A proline, set in a loop between a lysine and a phenylalanine, is the landmark of this site on the heme response regulator HssR from Alicyclobacillaceae. Nearby lie a cluster of acidic side chains and a partly hydrophobic helix face.

Target, possibly a single domain of the protein: MTIKALLVEDEENFRQMLQVYLQANGISVIEAENGSQAKEILAQGNFDVIILDIMMPVMDGFAFLEQYTGTIPILVISAKSQTEDKLRGFQFGIDDYLTKPFDLRELVARIQVLVRRSNGNMEMERPMGTFLLDRDTWKLIVQGKEMILTPKEFEILDILFHRPERVFTRDELLIQVWGNEHDGDERVVDTHVKNIREKFRKAHITFSPIETVWGVGYRFGGSEK

Starting binder, a 63-residue minibinder: MDEIDREARELFMKYFAKWLKAYLEVRKEADPDERRELDRRFRETTEDAFRIFKERYREERRR

Predicted starting complex, target first:
């Protein structure tokens, strides 16, 4: 019932605010002031999620990520979205990324999604750490298998993966992926989703990467086919 | 406003200060549409956070 989180944040006031809010929303929090303390705590206990502020003054957050070899999903908090920092985080296998200021309700929702996907309750909800999406190399590795995607297929998955609870309309995906190349046919999105699903099926991956939300659009994840 | 509620607000504002600073920095560089949405989300989450914080603070003071 209660989600257990390790919160790594060096600023006491911000850490206390998050702890109070998270506890009120059914998330039990153990606090760490830095990456070294977080490592000690992880050696002594189990957690459902790690919440990591990488903007800690001593750059301790990236050092922690570089050395982290566990399977607990990591949600990174950052002060400002920077493409380079975001890509670095994902290359270290983080599962989600939030920039300050964020909606605290969004923080709770993202934690719940990460925990649900990393548990073993549904066979297709694998830990996000085994789904590696790398924009620099255009590579997707799922369950140890490298997936070959077209650029548009990759971009669709990239958008959905980084907002896994959000349902994107076909028009939103069309605009974000095709932009100025857009010729107005939303059905091209359906075609690419179909091709992505087929590639996962042919690779014998038990996880379905894209859920259709009838009447609305598409979301990351879904039932096994 | 009673004394416990005043104490809770003062402490919340202390905890909230860094959150507010981050909001203002992002807001300063946002265009009008982004600013409108940012302001809405900030207001809603702040009100929710303060409500939760005040309730917890009052419970701890009642012992």
């Amino acid at each position: 019932m209660t989600i257990k989180a390790l919160l790594v944040e060096d600023e006491e006031n911000f850490r206390q605010m998050l702890q109070v809010y998270l506890q009120a929303n059914g998330i039990s929090v153990i606090e760490a002031e830095n990456g070294s303390q977080a490592k000690e705590i992880l050696a002594q206990g189990n957690f459902d999620v790690i919440i990591l502020d990488i903007m800690m003054p001593v750059m301790d957050g990236f050092a922690f990520l570089e050395q982290y070899t566990g399977t607990i999903p990591i949600l990174v908090i950052s002060a400002k979205s920077q493409t380079e920092d975001k890509l670095r985080g994902f290359q270290f296998g983080i599962d989600d990324y939030l920039t300050k200021p964020f909606d605290l309700r969004e923080l709770v929702a993202r934690i719940q999604v990460l925990v649900r996907r990393s548990n073993g309750n549904m066979e297709m909800e694998r830990p996000m750490g085994t789904f590696l999406l790398d924009r620099d190399t255009w590579k997707l590795i799922v369950q140890g298998k490298e997936m070959i995607l077209t650029p548009k297929e990759f971009e669709i998955l990239d958008i959905l993966f980084h907002r896994p609870e959000r349902v994107f309309t076909r028009d939103e995906l069309l605009i974000q992926v095709w932009g100025n190349e857009h010729d107005g046919d939303e059905r091209v999105v359906d075609t690419h989703v179909k091709n992505i699903r087929e590639k996962f099926r042919k690779a014998h991956i038990t996880f379905s990467p894209i859920e259709t939300v009838w009447g609305v659009g598409y979301r990351f994840g879904g039932s096994e086919k | 406003m009673d004394e416990i509620d005043r104490e809770a607000r003062e402490l919340f504002m202390k905890y909230f200060a860094k959150w507010l600073k981050a909001y203002l920095e992002v807001r300063k560089e946002a265009d009008p549409d982004e600013r409108r949405e940012l302001d809405r989300r900030f207001r809603e989450t702040t009100e929710d956070a303060f409500r939760i914080f005040k309730e917890r603070y009052r419970e701890e003071r009642r012992r």

Nothing here is measured: the structures are predictions, and every statement about binding is inferred from them. Each step mutates the incumbent, the best design so far. At first this is the starting binder, which the model cannot place reliably on the target.

## Step 1: Y15L, F42Y, I52V

Y15L removes a ring from the binder's first helix, while F42Y adds a hydroxyl and I52V trims a side chain on the second. None of the old residues has a dependable contact. The prediction is no change from the incumbent, which stays. The variant's placement is also uncertain, so we learn little about these positions.

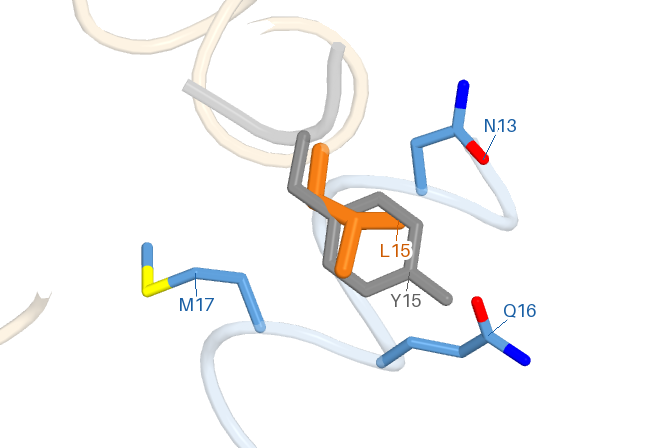
Y15L near the target's Asn13, Gln16 and Met17, with the old side chain gray, the new one orange and target residues blue. Only one of the repeated predictions is pictured each time, with dashes for its possible hydrogen bonds; the text goes by what most predictions agree on, which may be fewer bonds.

## Step 2: Y15F

Y15F removes only the hydroxyl of the binder's Tyr15, which has no established partner. Given this mutation, the model expects unaltered binding, and the incumbent stays. There is still no reliable interface in which to judge the hydroxyl.

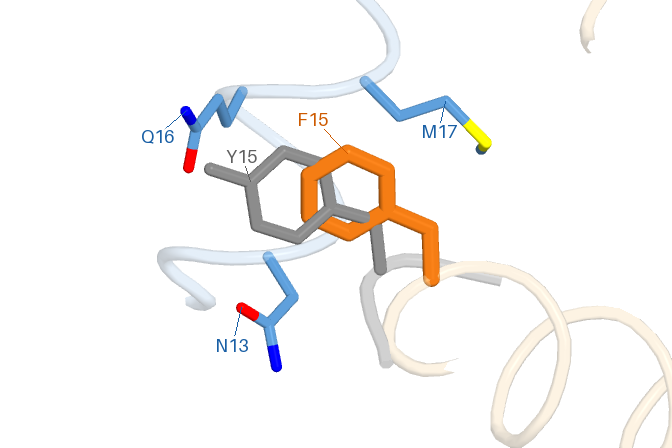
Y15F with the target's Asn13, Gln16 and Met17.

## Step 3: F16Y

F16Y adds a hydroxyl to the binder's Phe16, likewise without known contacts. Once it is introduced, predicted binding is neither tighter nor weaker. Tyr16 does rest against the target's Met17, but the mutation is not kept.

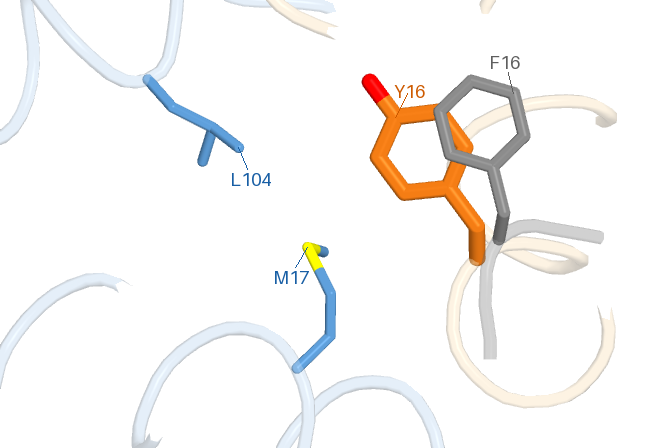
F16Y beside the target's Met17 and Leu104.

## Step 4: F16M, V26S, R56H

F16M and V26S alter the first helix and R56H the second, all at positions without trustworthy contacts. The result is a predicted improvement on the incumbent, and all three carry forward. The binder's Met16 meets the target's Met17, Ser26 meets its Pro101, and His56 meets its Val20. Both helices now engage, though this step cannot apportion the credit.

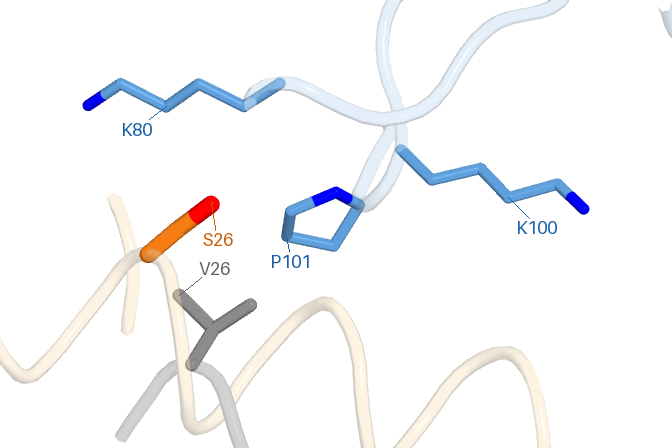
V26S with the target's Lys80, Lys100 and Pro101.

## Step 5: W19Q

The binder's Trp19 lies against the target's Met17, Pro101, Phe102 and Leu104. Given W19Q, the model expects improved binding, and the variant becomes the incumbent. Gln19 keeps Pro101 and Phe102, gives up Met17 and Leu104, touches the target's Phe14, and hydrogen-bonds to the backbone of Phe102. A slender amide probably fits this spot better than a broad ring while satisfying an exposed backbone group.

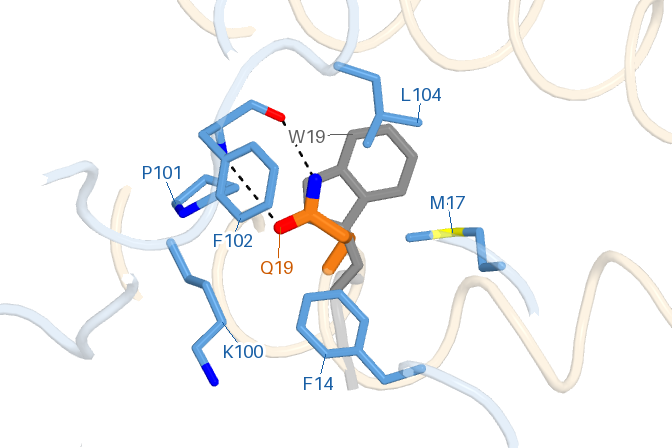
W19Q among the target's Phe14, Met17, Lys100, Pro101, Phe102 and Leu104.

## Step 6: T45A

The binder's Thr45 touches the target's Asp103 and hydrogen-bonds to it and to the Leu104 backbone. Once T45A is introduced, the binder is predicted to bind more tightly, and the mutation is kept.

Ala45 still touches Asp103 but loses the hydrogen bonds. The binder's Phe42 now reaches the target's Pro101, and its Ala49 leaves the target's Tyr21. The salt bridge to the target's Arg105 passes from the binder's Glu44 to its Asp48, which also nears the like-charged Asp103. A smaller side chain seems to let the second helix reseat, outweighing the lost bonds.

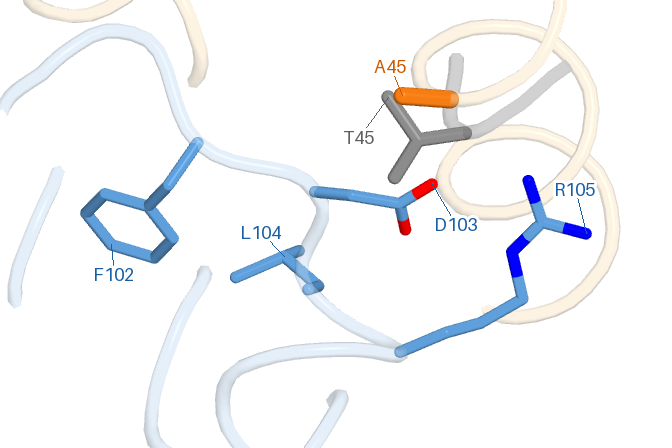
T45A against the target's Phe102, Asp103, Leu104 and Arg105.

## Step 7: S26R

S26R puts a long, positive side chain in place of the binder's Ser26, which now only grazes the target's Lys100 and Pro101. The computed outcome is no real change from the incumbent, so serine stays. Arg26 leans on Pro101, but this position appears peripheral.

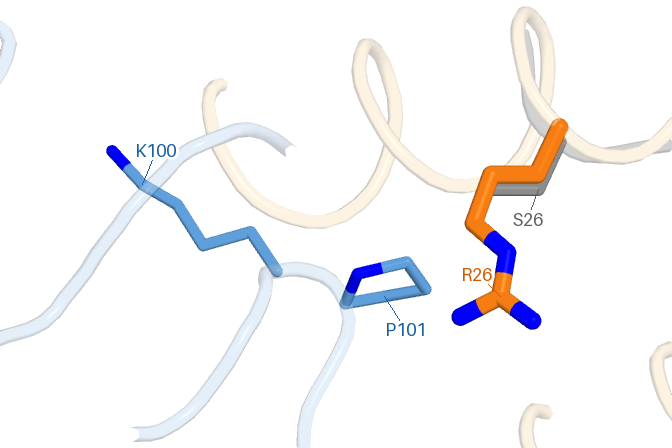
S26R near the target's Lys100 and Pro101.

## Step 8: H56R

H56R restores the original arginine where the binder's His56 touches the target's Val20. Given this reversal, the model expects diminished binding, and histidine stays. Arg56 reaches the target's Val20 and Ala24, but the binder's Phe12 and Phe53 both lose the target's Met17. A long, charged chain may suit this nonpolar patch less than a compact ring, disturbing the packing nearby.

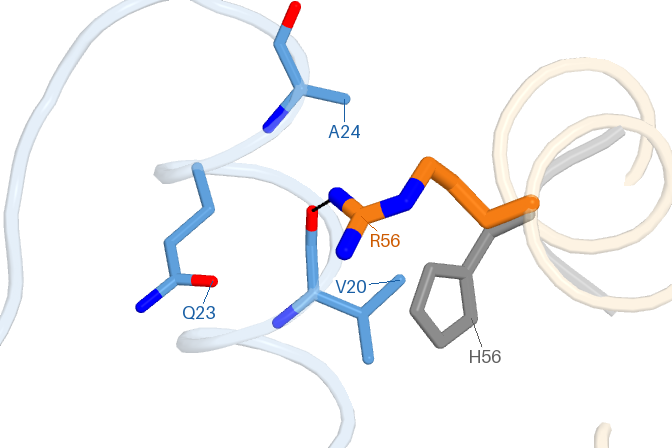
H56R with the target's Val20, Gln23 and Ala24, the old binder laid onto the new pose.

## Step 9: D48H

The binder's Asp48 touches the target's Tyr21 and Arg105, hydrogen-bonding to the first and forming a salt bridge with the second, close to the target's Asp103. Once D48H is introduced, predicted binding is weaker, and aspartate stays. His48 keeps both neighbors and the hydrogen bond but loses the salt bridge, and the binder's Phe12 leaves the target's Met17. Attraction to Arg105 is apparently worth more than relief from Asp103.

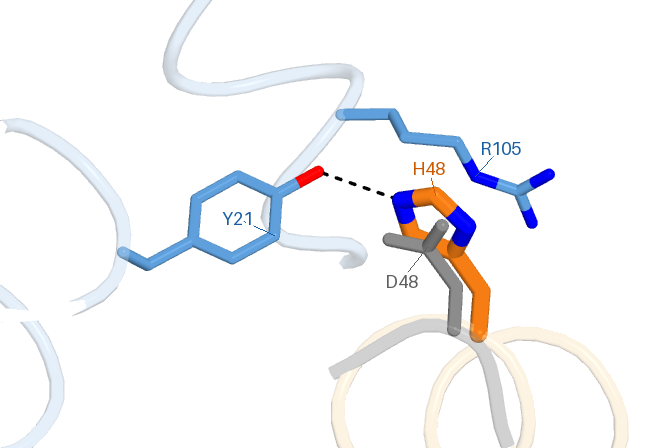
D48H between the target's Tyr21 and Arg105.

## Step 10: Y23H

Y23H places a smaller, more polar ring where the binder's Tyr23 rests on the target's Pro101. The prediction is a large regression from the incumbent, so tyrosine stays. His23 still touches Pro101, while the binder's Asp48 loses its packing against the target's Tyr21. Proline stacks well with aromatic faces, and tyrosine may offer the better one, but the contacts do not fully explain so large a drop.

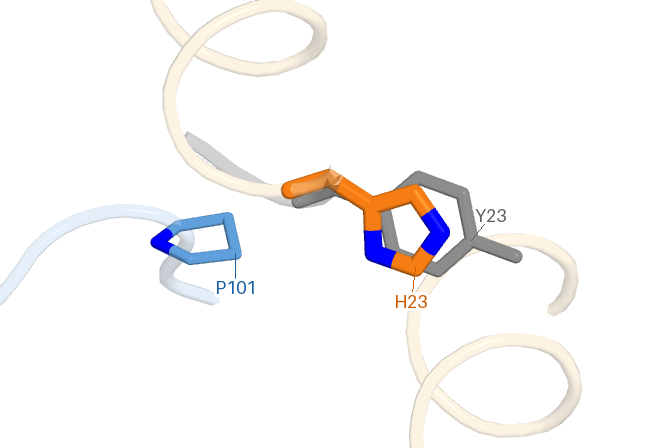
Y23H against the target's Pro101.

## Step 11: M16W

The binder's Met16 contacts the target's Met17. Given M16W, the model expects improved binding, and the variant becomes the incumbent. Trp16 keeps Met17 and extends to the target's Leu104, which the binder's Trp19 once touched. The broad indole plausibly buries more of this hydrophobic surface.

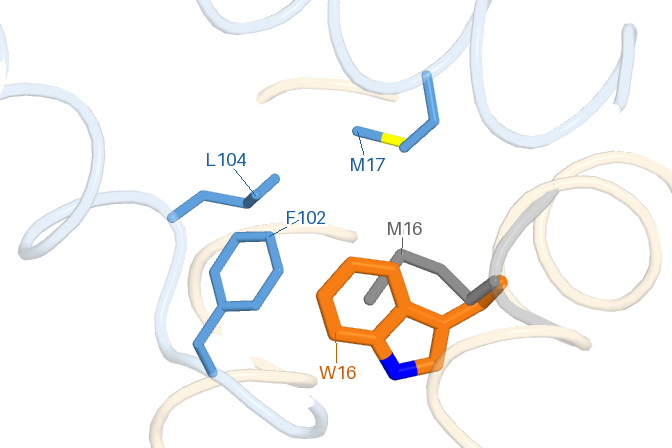
M16W with the target's Met17, Phe102 and Leu104.

## Step 12: F12L, A22S, E44Q

F12L removes a ring from beside the target's Met17, A22S adds a hydroxyl against its Lys100 and Pro101, and E44Q neutralizes a residue that brushes its Arg105. Once these are introduced, the binder is predicted to be far weaker, and none is kept. The model can no longer place it reliably. Reduced hydrophobic packing is a plausible cause, but no single mutation can be blamed.

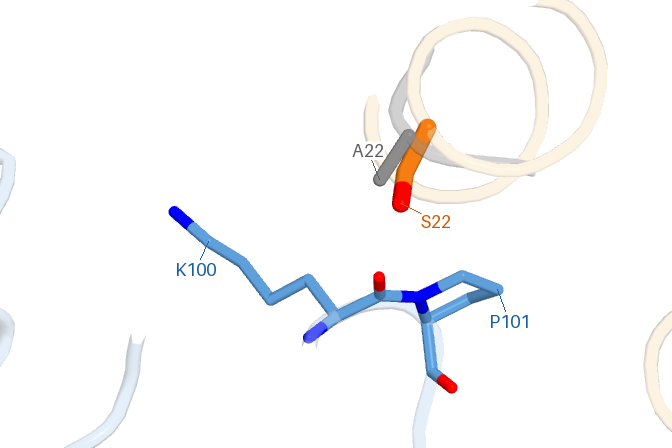
A22S near the target's Lys100 and Pro101, the variant laid onto the earlier design's pose.

## Step 13: K18S, Q19L, I52V

The binder's Lys18 forms salt bridges with the target's Glu9, Asp10 and Asp53, touches its Phe14, and sits near its like-charged Lys100. Gln19 bonds to the target's Phe102 backbone, and Ile52 contacts its Tyr21. For K18S, Q19L and I52V together, the prediction is a large regression, and the incumbent stays. No dependable placement remains. Serine cannot supply the charge, nor leucine the hydrogen bond, so either or both may matter, as may the shorter valine.

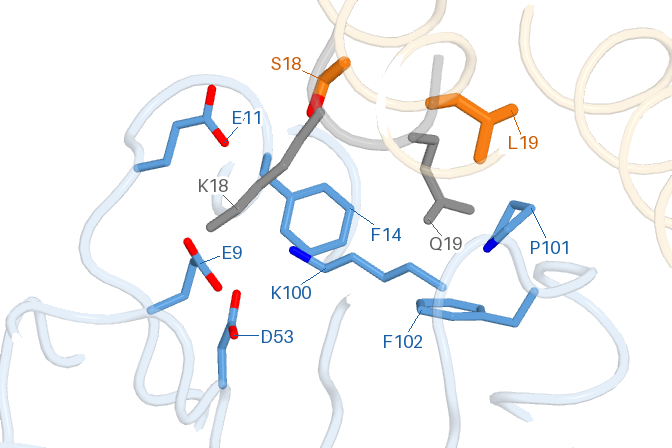
K18S and Q19L with the target's Glu9, Glu11, Phe14, Asp53, Lys100, Pro101 and Phe102.

## Step 14: Q19Y

The binder's Gln19 nestles among the target's Phe14, Pro101 and Phe102, bonded to the last one's backbone. Given Q19Y, the model expects greatly diminished binding, and glutamine stays.

Tyr19 keeps all those interactions. Elsewhere, the binder's Lys14 gains contact with the target's Asn13 and its Tyr15 bonds to the target's Gln16, but its Tyr23 leaves Pro101. The hydrogen bond alone is evidently not enough: as with tryptophan, a bulky ring here probably spoils the overall fit.

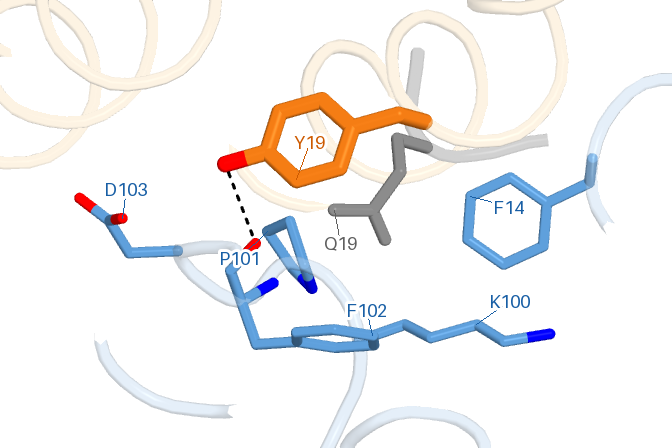
Q19Y among the target's Phe14, Lys100, Pro101, Phe102 and Asp103.

## Step 15: K14F, Y15I, A22W

The binder's Lys14 skims the target's Asn13, Tyr15 spans its Asn13, Gln16 and Met17, and Ala22 abuts its Lys100 and Pro101. Once K14F, Y15I and A22W are introduced, predicted binding is far weaker, and all are discarded. The binder's new Phe14 contacts Asn13, Ile15 loses Gln16, and Trp22 adds the target's Phe14. Gln19 also loses its packing against the target's Phe102. Tryptophan may crowd the loop, though its effect is not isolated.

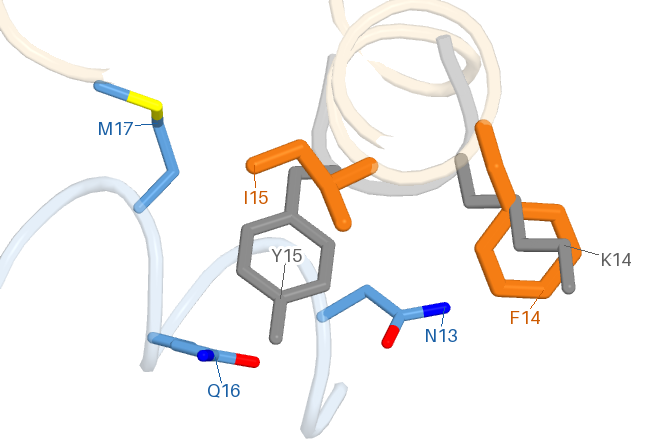
Y15I and K14F with the target's Asn13, Gln16 and Met17.

## Step 16: A22V, F42W, H56F

A22V enlarges a residue beside the target's Lys100 and Pro101, F42W enlarges another touching Pro101, and H56F changes the ring on its Val20. The computed result is a regression from the incumbent, which stays. Each new side chain keeps the old partners, so the contacts offer no explanation. Extra bulk around Pro101 is one possibility.

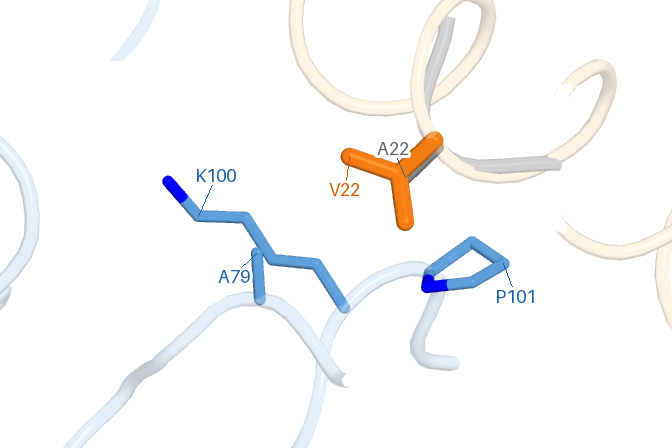
A22V with the target's Ala79, Lys100 and Pro101, the old binder laid onto the new pose.

## Step 17: K14R, K18G, A22I

K14R keeps a positive charge near the target's Asn13, K18G removes the side chain that reaches its acidic cluster, and A22I adds bulk against its Lys100 and Pro101. Given these, the model expects diminished binding, and none carries forward. Arg14 remains marginal, Ile22 keeps alanine's partners, and Gly18 makes no lasting contact. The binder's Gln19 again loses its packing against the target's Phe102. Lost salt bridges, crowding and glycine's poor helix propensity could all contribute.

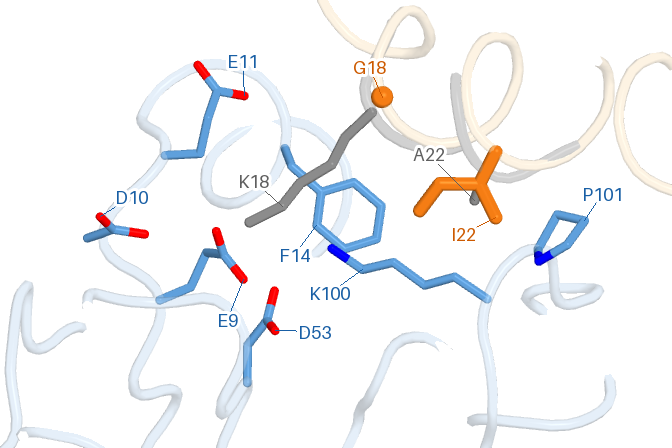
K18G and A22I with the target's Glu9, Asp10, Glu11, Phe14, Asp53, Lys100 and Pro101.

## Step 18: H56F

H56F, alone this time, replaces the histidine resting on the target's Val20. Once it is introduced, predicted binding is neither tighter nor weaker, and histidine stays. Phe56 touches Val20 too, so either ring seems to serve. This points to A22V, F42W or the combination as the cause of the loss in step 16.

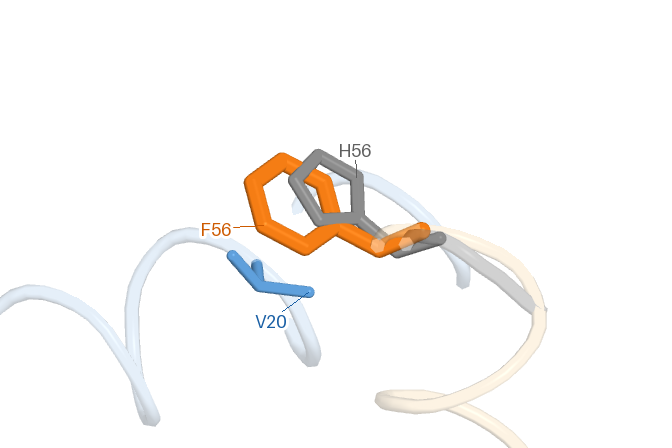
H56F against the target's Val20.

## The resulting design

The best design is the one from step 11, carrying F16W, W19Q, V26S, T45A and R56H relative to the start. It is predicted to bind far better than the starting binder, and its modelled interface is confident.

Final binder: MDEIDREARELFMKYWAKQLKAYLESRKEADPDERRELDRRFREATEDAFRIFKEHYREERRR

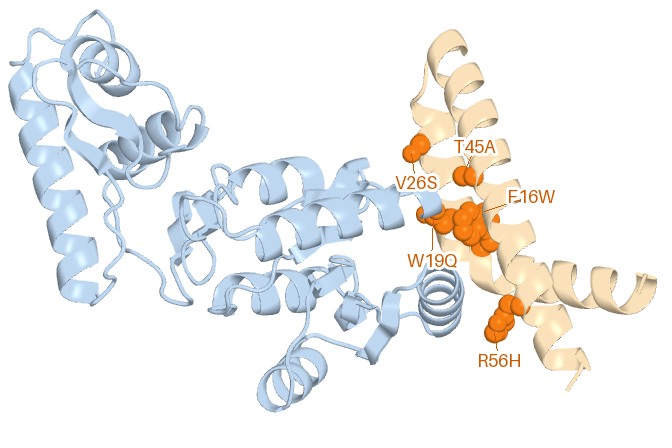
The whole final complex, with the target pale blue, the binder pale orange and side chains that differ from the start as orange spheres.

## What the predictions favor

At the target's Pro101 loop, the predictions favor a close fit. Binder position 19 does best with glutamine, which bonds to the Phe102 backbone without the bulk of tryptophan or tyrosine. Position 23 prefers tyrosine to histidine, and position 45 alanine to threonine. Phe42 and Ala22 also contact Pro101. Every replacement of Ala22 fares worse, though always alongside other mutations, while position 26 accepts serine or arginine.

On the target's hydrophobic helix face, the predictions favor rings. The binder's Trp16 spans Met17 and nearby Leu104, with its Phe12, Tyr15 and Phe53 also gathered around Met17. Its Ile52 covers the target's Tyr21, and position 56 meets the target's Val20 better with histidine or phenylalanine than with arginine.

Complementary charges complete the interface: the binder's Asp48 pairs with the target's Arg105, and its Lys18 with the target's Glu9, Asp10 and Asp53, although Lys18 is never tested alone. The predictions argue against removing these charges, against large rings at position 19 and, less certainly, against added bulk at position 22.